# Mutating a minibinder against an RWD domain-containing protein from Polyphaga

Target sequence: MNDDKVEQINELEALSAIYGSEWHEQFEIDNCYYICVGPDVQLSVTLPLDYPSKRPPLYELLAPTLTKEQKAHISREFDEIYRTNCGSPVLFQWIEKLKEIVHLYVKEIKNTTSEEVVKEAEPPTKLLNFNIIHGTTVEDRKSIFQGHTCTIHAAQDVRDVTELLLQNKKISHATHNITAYRITTPNGNILQDCDDDGETHAGGRLLHLLQILNVVNVYVMVSRWYGGIQLGPDRFRHINNAARQVLQEANFIPKKD

Starting binder sequence: SRERIIRVLLRFMASMDKEDKEKAEIVLRNIDHGSKEAREALEYLAENYPITYRLFKKLRRAQ

Predicted starting complex, target first:
Amino acid sequence: MNDDKVEQINELEALSAIYGSEWHEQFEIDNCYYICVGPDVQLSVTLPLDYPSKRPPLYELLAPTLTKEQKAHISREFDEIYRTNCGSPVLFQWIEKLKEIVHLYVKEIKNTTSEEVVKEAEPPTKLLNFNIIHGTTVEDRKSIFQGHTCTIHAAQDVRDVTELLLQNKKISHATHNITAYRITTPNGNILQDCDDDGETHAGGRLLHLLQILNVVNVYVMVSRWYGGIQLGPDRFRHINNAARQVLQEANFIPKKD
Amino acid sequence: SRERIIRVLLRFMASMDKEDKEKAEIVLRNIDHGSKEAREALEYLAENYPITYRLFKKLRRAQ
Repeated sequence: MNDDKVEQINELEALSAIYGSEWHEQFEIDNCYYICVGPDVQLSVTLPLDYPSKRPPLYELLAPTLTKEQKAHISREFDEIYRTNCGSPVLFQWIEKLKEIVHLYVKEIKNTTSEEVVKEAEPPTKLLNFNIIHGTTVEDRKSIFQGHTCTIHAAQDVRDVTELLLQNKKISHATHNITAYRITTPNGNILQDCDDDGETHAGGRLLHLLQILNVVNVYVMVSRWYGGIQLGPDRFRHINNAARQVLQEANFIPKKD
Repeated sequence: SRERIIRVLLRFMASMDKEDKEKAEIVLRNIDHGSKEAREALEYLAENYPITYRLFKKLRRAQ
């Protein structure tokens, strides 16, 4: 194991300990991680094999409320931090600097206009065709679970409903957004699929619930905000309960005492 | 899988400003067949969204 790899392992362990549930692995890209800073800013990073000794992290800043000049300021601060750390890990300092800058800009936004906040609250016109129902929350050991459901009729609806839900900042910043769907086709077959979104085995279990309930033309997402305490098998019970509750509320299944 | 990459892209795009999101939508809509517009949009994104760029490249190879 080379020195850079050892430093990366130690840094990732420290960041997980410091930031807990704010620190996430992005499994779709090798050695990729992200952290949400406030409701509107996400920092994503990948660690090159020769980080920190020869190269800084590769990063992407998703910050729709920041101007190009504000993003350029953050970039210059990140560059300076790397340059002055002489090949040592930089992510803690980058994250703390980002938090400092974002908190400053959030205060400026509140002082200057409520108009921009109102714009984010406005529903997109094309999404008025989906009647999305948001369930009640389930909380256990600081983890929060919430189901979301609507009727769908085609595979494209899955993408559109997912896009609509992920426009909600709280949902898009959930630790996991587990999905499953079932659609009837004109020839009587079932088009169905699921996605764990990093909650191992959860998508398949959610899809299995839909199969047992015999519901079709249905989309379900269960959002989980990790509370810092591992729940073990109890997480599946909460996922199922959140899904069942929202399906009952949306009249896909009977509300029975 | 291809659908998981699309889902991640949709989540990232939800946190982009309007102009950049519009560019990403052009790339996604044209992912299978390409176009001059999609190529230019992807080039535009590469500078400030290098991880999103990698996701689009990975999505294209998955087809």

All structures and outcomes described here were predicted by computation, and none was measured.

## Mutant 1: Arg4Asn

Arg4Asn, in the binder's first helix, left predicted affinity about unchanged. The arginine had only grazed target Glu28 and Asp195, and asparagine grazed Glu28 alone. The pose shifted and binder Val8 met target Gln26, with no net benefit, so Arg4 stayed.

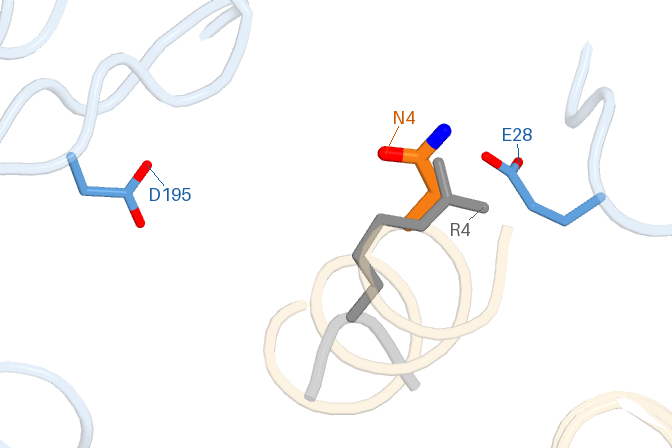
Arg4Asn near target Glu28 and Asp195, with the old side chain gray, the new one orange and target residues blue. Throughout, dashed lines are the polar contacts of just the one model drawn; the description keeps to bonds found in a majority of the models.

## Mutant 2: Ile51Phe

Ile51Phe, in helix 4, was strongly disfavored by the calculation. Isoleucine had nestled against the target's strands at Cys32, Ser44, Val45, Thr46, Tyr59 and Glu60, with a backbone hydrogen bond to Glu60. The mutant could not be placed reliably, suggesting that this site did not accommodate an aromatic ring.

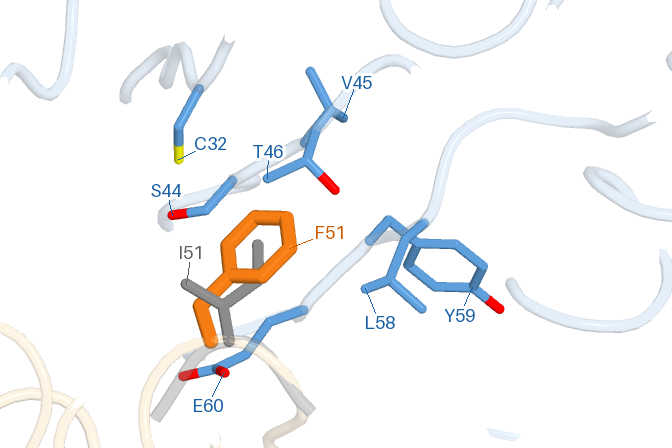
Ile51Phe laid onto the earlier pose, among target Cys32, Ser44, Thr46 and Glu60.

## Mutant 3: Arg4Thr, Leu10Phe, Arg11Phe

With Arg4Thr, Leu10Phe and Arg11Phe in helix 1, predicted affinity decreased sharply, and no dependable pose emerged. Binder Arg4 and Leu10 had been peripheral, whereas Arg11 had hydrogen-bonded to target Gln26 and rested against Leu166 and Ser172. A phenylalanine side chain cannot make that bond, a plausible cause, though the other mutations may have contributed.

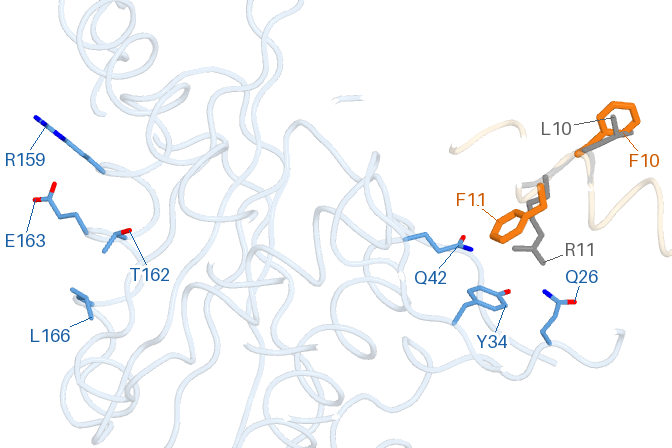
Arg11Phe and Leu10Phe with target Gln26, Tyr34, Glu163 and Leu166.

## Mutant 4: Val8Asn

Val8Asn was about level with the starting design by the score. In helix 1, packing against target Glu28 became a hydrogen bond. As the pose moved, binder Phe12 reached target Ser44 and Glu60, and binder Ser15 bonded to the backbone of target Ala63. Binder Arg11, however, lost its bond to target Gln26, and binder Tyr49 left target Leu62. Gains and losses may have cancelled, and the mutation was not kept.

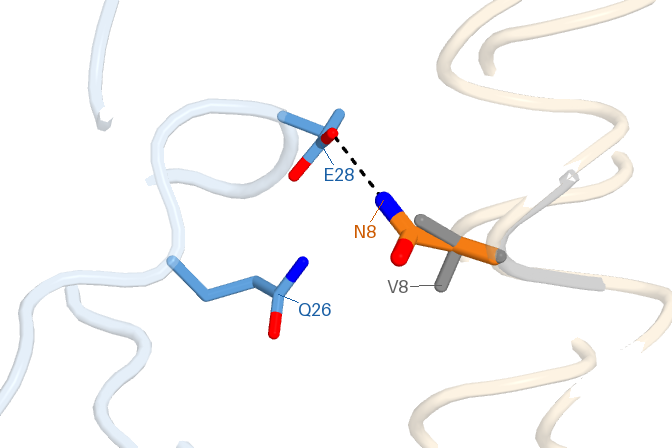
Val8Asn beside target Gln26 and Glu28, with the old binder laid onto the new pose.

## Mutant 5: Ala14Tyr, Arg54Asp, Leu55Ile

The mutant carrying Ala14Tyr, Arg54Asp and Leu55Ile was predicted to bind more weakly. In helix 1, Ala14 had touched target Leu166 and made a backbone hydrogen bond to Lys169. In helix 4, Arg54 had made only glancing contacts, and Leu55 had leaned on target Ile29. Tyrosine's bulk or altered packing at Ile29 might have been responsible, but the new pose was too uncertain to tell.

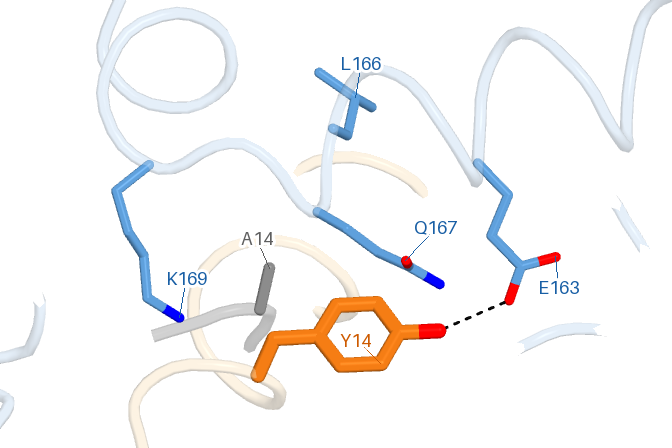
Ala14Tyr with target Glu163, Leu166, Gln167 and Lys169.

## Mutant 6: Arg11Met, Phe12Met, Lys58Gly

Arg11Met, Phe12Met and Lys58Gly together were inferior by the score, with no trustworthy placement. They removed the group that bonded to target Gln26, the ring that lay on Gln26 and Leu62, and the amine that bonded to the backbone of Glu28. Any of these losses could have mattered.

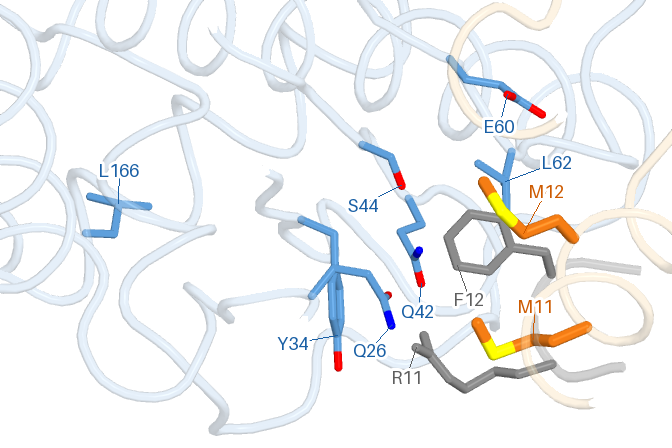
Phe12Met and Arg11Met with target Gln26, Leu62 and Leu166.

## Mutant 7: Arg11Met, Asp17Tyr, Tyr44Leu

The calculation heavily disfavored Arg11Met combined with Asp17Tyr and Tyr44Leu, and left the pose unresolved. Binder Asp17, in a loop, had only brushed target Pro64 and Lys71, while Tyr44 in helix 3 had no lasting target contact. The arginine's bond to target Gln26 was the clearest loss, although effects on the binder's fold were also possible.

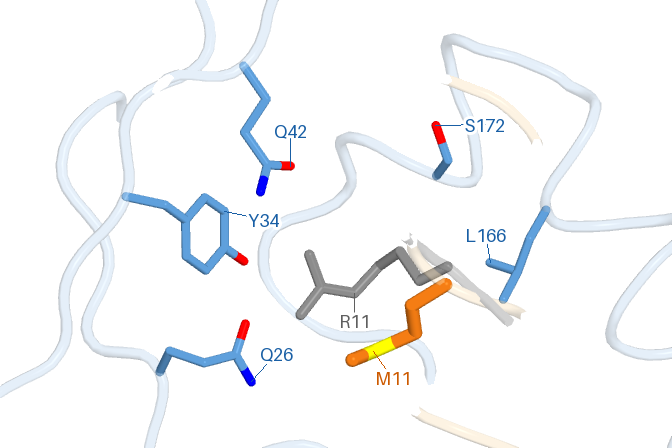
Arg11Met laid onto the earlier pose, near target Gln26, Leu166 and Ser172.

## Mutant 8: Arg11Leu, Thr52Gly, Leu55Arg

Predicted affinity decreased greatly with Arg11Leu, Thr52Gly and Leu55Arg, and no reliable complex was found. Thr52, in helix 4, had held target Glu60 through both backbone and side-chain hydrogen bonds. Glycine lacks the hydroxyl and tends to loosen helices. Losing binder Arg11 and placing a charge beside the target's nonpolar Ile29 may have added to the cost.

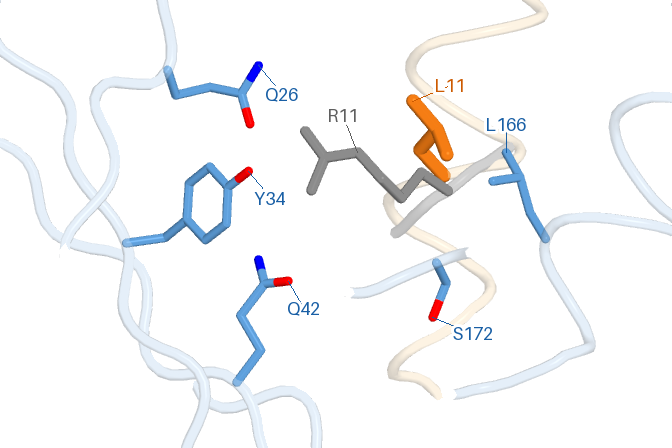
Arg11Leu laid onto the earlier pose, near target Gln26, Tyr34 and Gln42.

## Mutant 9: Ser15Gly

Ser15Gly increased predicted affinity and gave the best design so far. Serine, at the end of helix 1, had pressed against target Leu62, whereas glycine only skimmed Leu62, Ala63 and Pro64. The contacts did not explain the gain, though glycine often suits the backbone turn that closes a helix.

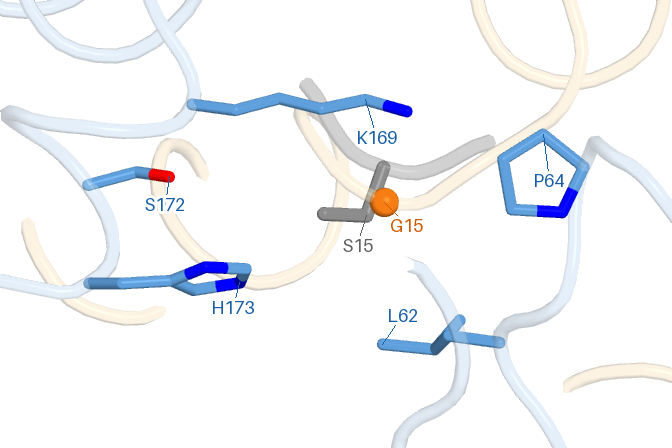
Ser15Gly with target Leu62, Pro64 and Lys169.

## Mutant 10: Ile51His

Added to the Gly15 design, Ile51His was predicted to bind far more weakly, and its position on the target was uncertain. A polar ring replaced the branched hydrocarbon seated among target Cys32, Ser44, Val45 and Thr46. Since the nonpolar phenylalanine had also fared badly, shape was the likelier common problem.

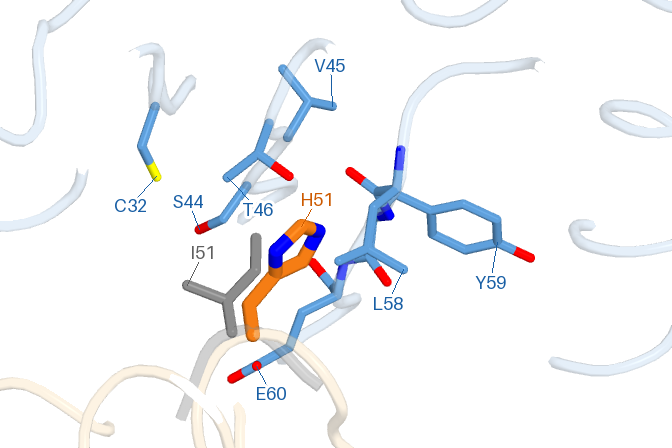
Ile51His laid onto the earlier pose, among target Cys32, Val45, Thr46 and Glu60.

## Mutant 11: Leu10Gln, Arg11Ser, Lys21Gln

Leu10Gln, Arg11Ser and Lys21Gln made a far inferior design by the score, without a credible pose. Binder Leu10 had lain against target Glu163, and Lys21 in helix 2 had scarcely reached target Gln167. Serine was probably too short to keep the arginine's bond to target Gln26, but its effect was not isolated.

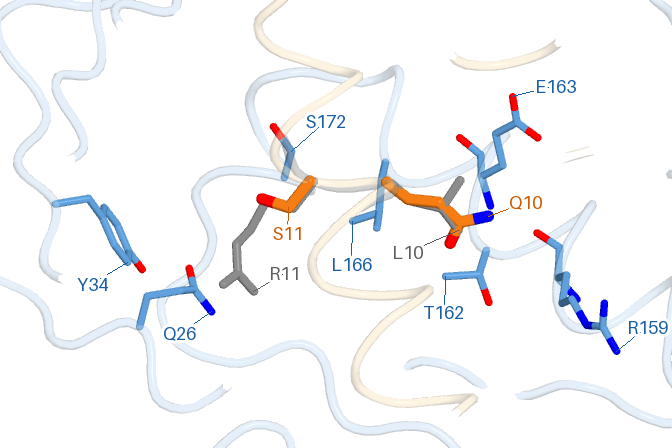
Arg11Ser and Leu10Gln laid onto the earlier pose, near target Gln26, Glu163 and Leu166.

## Mutant 12: Phe12Tyr

Phe12Tyr, in helix 1, was favored by the calculation and carried forward. The ring kept its packing against target Gln26, Ser44, Glu60 and Leu62, and tyrosine added hydrogen bonds to Gln26 and Ser44. Its hydroxyl appeared to suit this partly polar surface. Elsewhere, binder Arg54 gained contact with target Ile29, while binder Asp17 and Pro50 lost their packing against target Pro64 and Leu58, respectively.

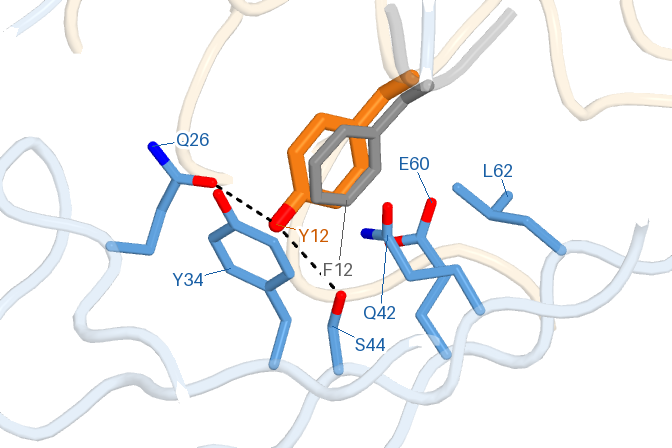
Phe12Tyr with target Gln26, Ser44, Glu60 and Leu62.

## Mutant 13: Val8Ala, Lys18Arg, Lys57Glu

With Val8Ala, Lys18Arg and Lys57Glu, the binder was predicted to bind more tightly, and all three were kept. Alanine only brushed target Gln26 and Glu28, and positions 18 and 57 made no persistent target contact before or after. In a shifted pose, binder Ile5 reached target Glu28, binder Pro50 traded target Tyr59 for Leu58, and binder Lys58 lost its bond to the Glu28 backbone. The smaller alanine may have allowed this resettling, but was not tested alone.

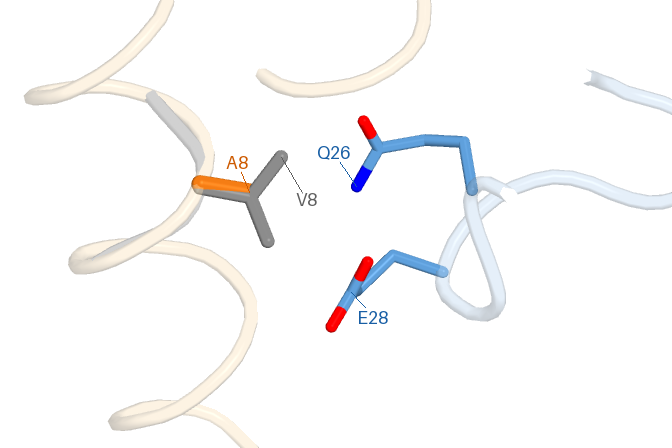
Val8Ala beside target Gln26 and Glu28, with the old binder laid onto the new pose.

## Mutant 14: Ile6Glu, Ile26Lys, Ala41Phe

Ile6Glu, Ile26Lys and Ala41Phe were jointly superior by the score and joined the best design so far. These positions, in helices 1, 2 and 3, did not consistently touch the target in either design. Binder Ala8 now packed against target Glu28, and binder Pro50 against target Glu60. The benefit was presumably indirect, perhaps through the arrangement of the helices.

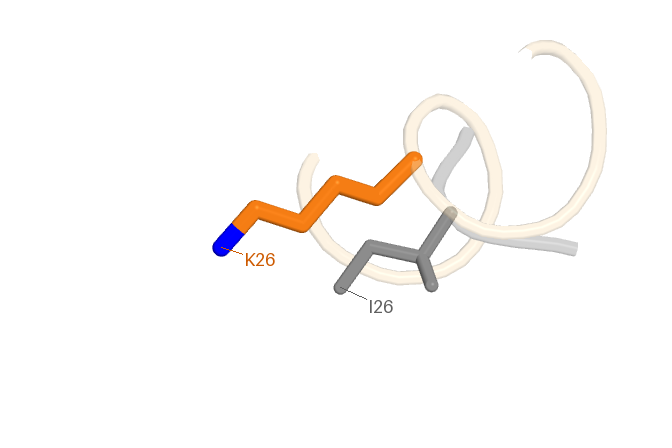
Ile26Lys with the old binder laid onto the new pose and no target residue close enough to draw.

## Mutant 15: Leu10Arg, Lys23Arg, Arg61Ala

The calculation was essentially indifferent to Leu10Arg, Lys23Arg and Arg61Ala, which were not retained. Neither the old nor the new residues, in helices 1, 2 and 4, held a stable target contact, consistent with the neutral result.

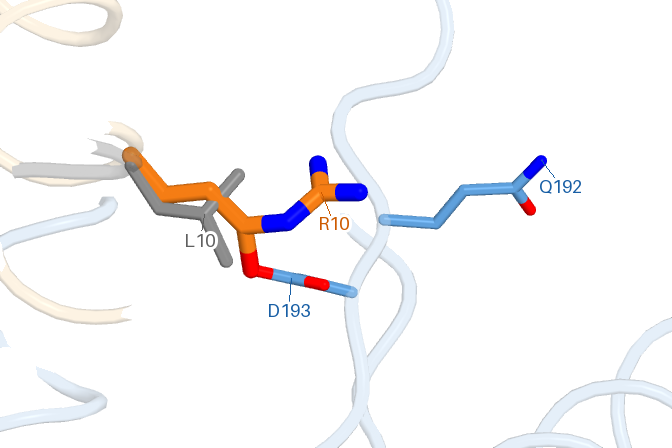
Leu10Arg with target Gln192 and Asp193, the old binder laid onto the new pose.

## Mutant 16: Arg11Met, Asp17Gln, Ile51Val

Arg11Met, Asp17Gln and Ile51Val caused a large decrease in predicted affinity and left no well-defined pose. By now, binder Arg11 hydrogen-bonded to target Gln26 and Gln42 and lay against Tyr34, while binder Asp17 formed a salt bridge with target Lys71. The mutations removed those donors and that charge, and trimmed a carbon from position 51. Their separate costs were unknown.

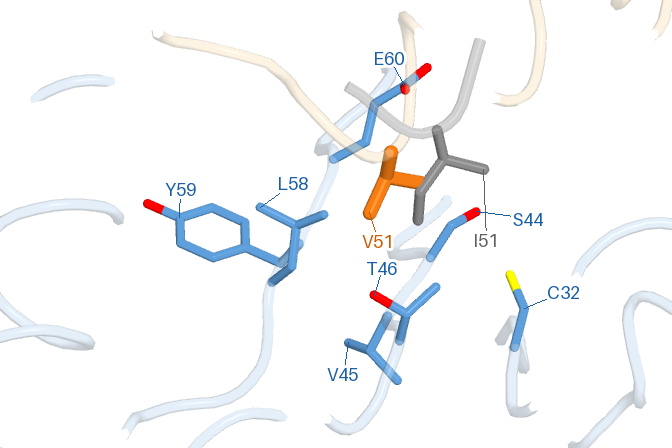
Ile51Val laid onto the earlier pose, among target Cys32, Ser44, Thr46 and Glu60.

## Mutant 17: Ile5Met, Tyr49Trp, Ile51Leu

Ile5Met, Tyr49Trp and Ile51Leu were strongly disfavored by the calculation. Methionine still met target Glu28, but the loop tryptophan kept only target Glu60, losing Leu62. Leucine retained most of isoleucine's contacts yet missed target Cys32. As the pose shifted, binder Tyr12 left target Glu60 and binder Lys58 left target Ile29. New contacts from binder Leu55 and Lys58 to target Glu28 apparently did not compensate.

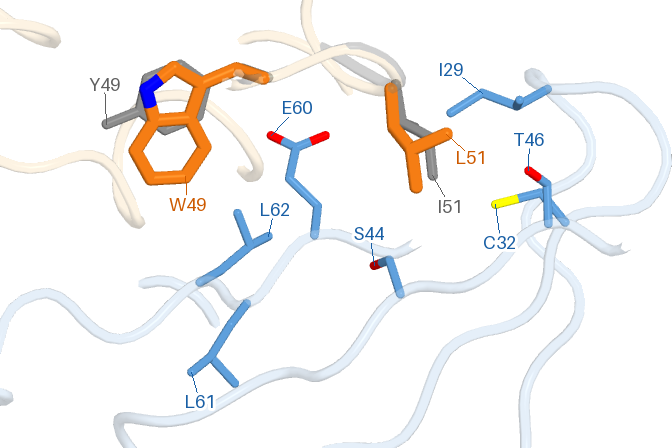
Ile51Leu and Tyr49Trp near target Cys32, Glu60 and Leu62, with the old binder laid onto the new pose.

## The final design

Mutant 14 was the best overall, predicted to bind far more tightly than the start and with a confidently modelled interface. It carried Ile6Glu, Val8Ala, Phe12Tyr, Ser15Gly, Lys18Arg, Ile26Lys, Ala41Phe and Lys57Glu.

Final sequence: SRERIERALLRYMAGMDREDKEKAEKVLRNIDHGSKEAREFLEYLAENYPITYRLFEKLRRAQ

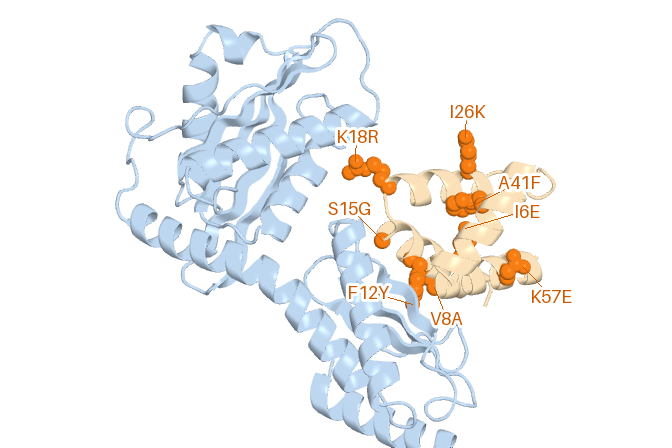
The final complex, with the target pale blue, the binder pale orange and side chains that differ from the start as orange spheres.

## What the predictions favored

The predictions favored a binder that laid helices 1 and 4 across the target's strands. In helix 4, they preferred isoleucine at position 51, packed between target Cys32 and Glu60, with Thr52 hydrogen-bonding to Glu60. Binder Tyr49 and Pro50 extended this patch, while Arg54, Leu55 and Lys58 covered target Ile29.

In helix 1, they favored tyrosine at position 12, combining packing with bonds to target Gln26 and Ser44, and glycine at 15. Binder Arg11 supplied a long hydrogen-bond donor for target Gln26 and Gln42. Binder Ile5 and Ala8 rested on target Glu28, and the binder's acidic loop residue Asp17 paired with target Lys71.

The clearest thing to avoid was a ring at position 51. Every mutant that replaced binder Arg11, Thr52 or Leu55 was also disfavored, though always alongside other mutations. Some positions away from the interface tolerated change, and one such combination increased predicted affinity.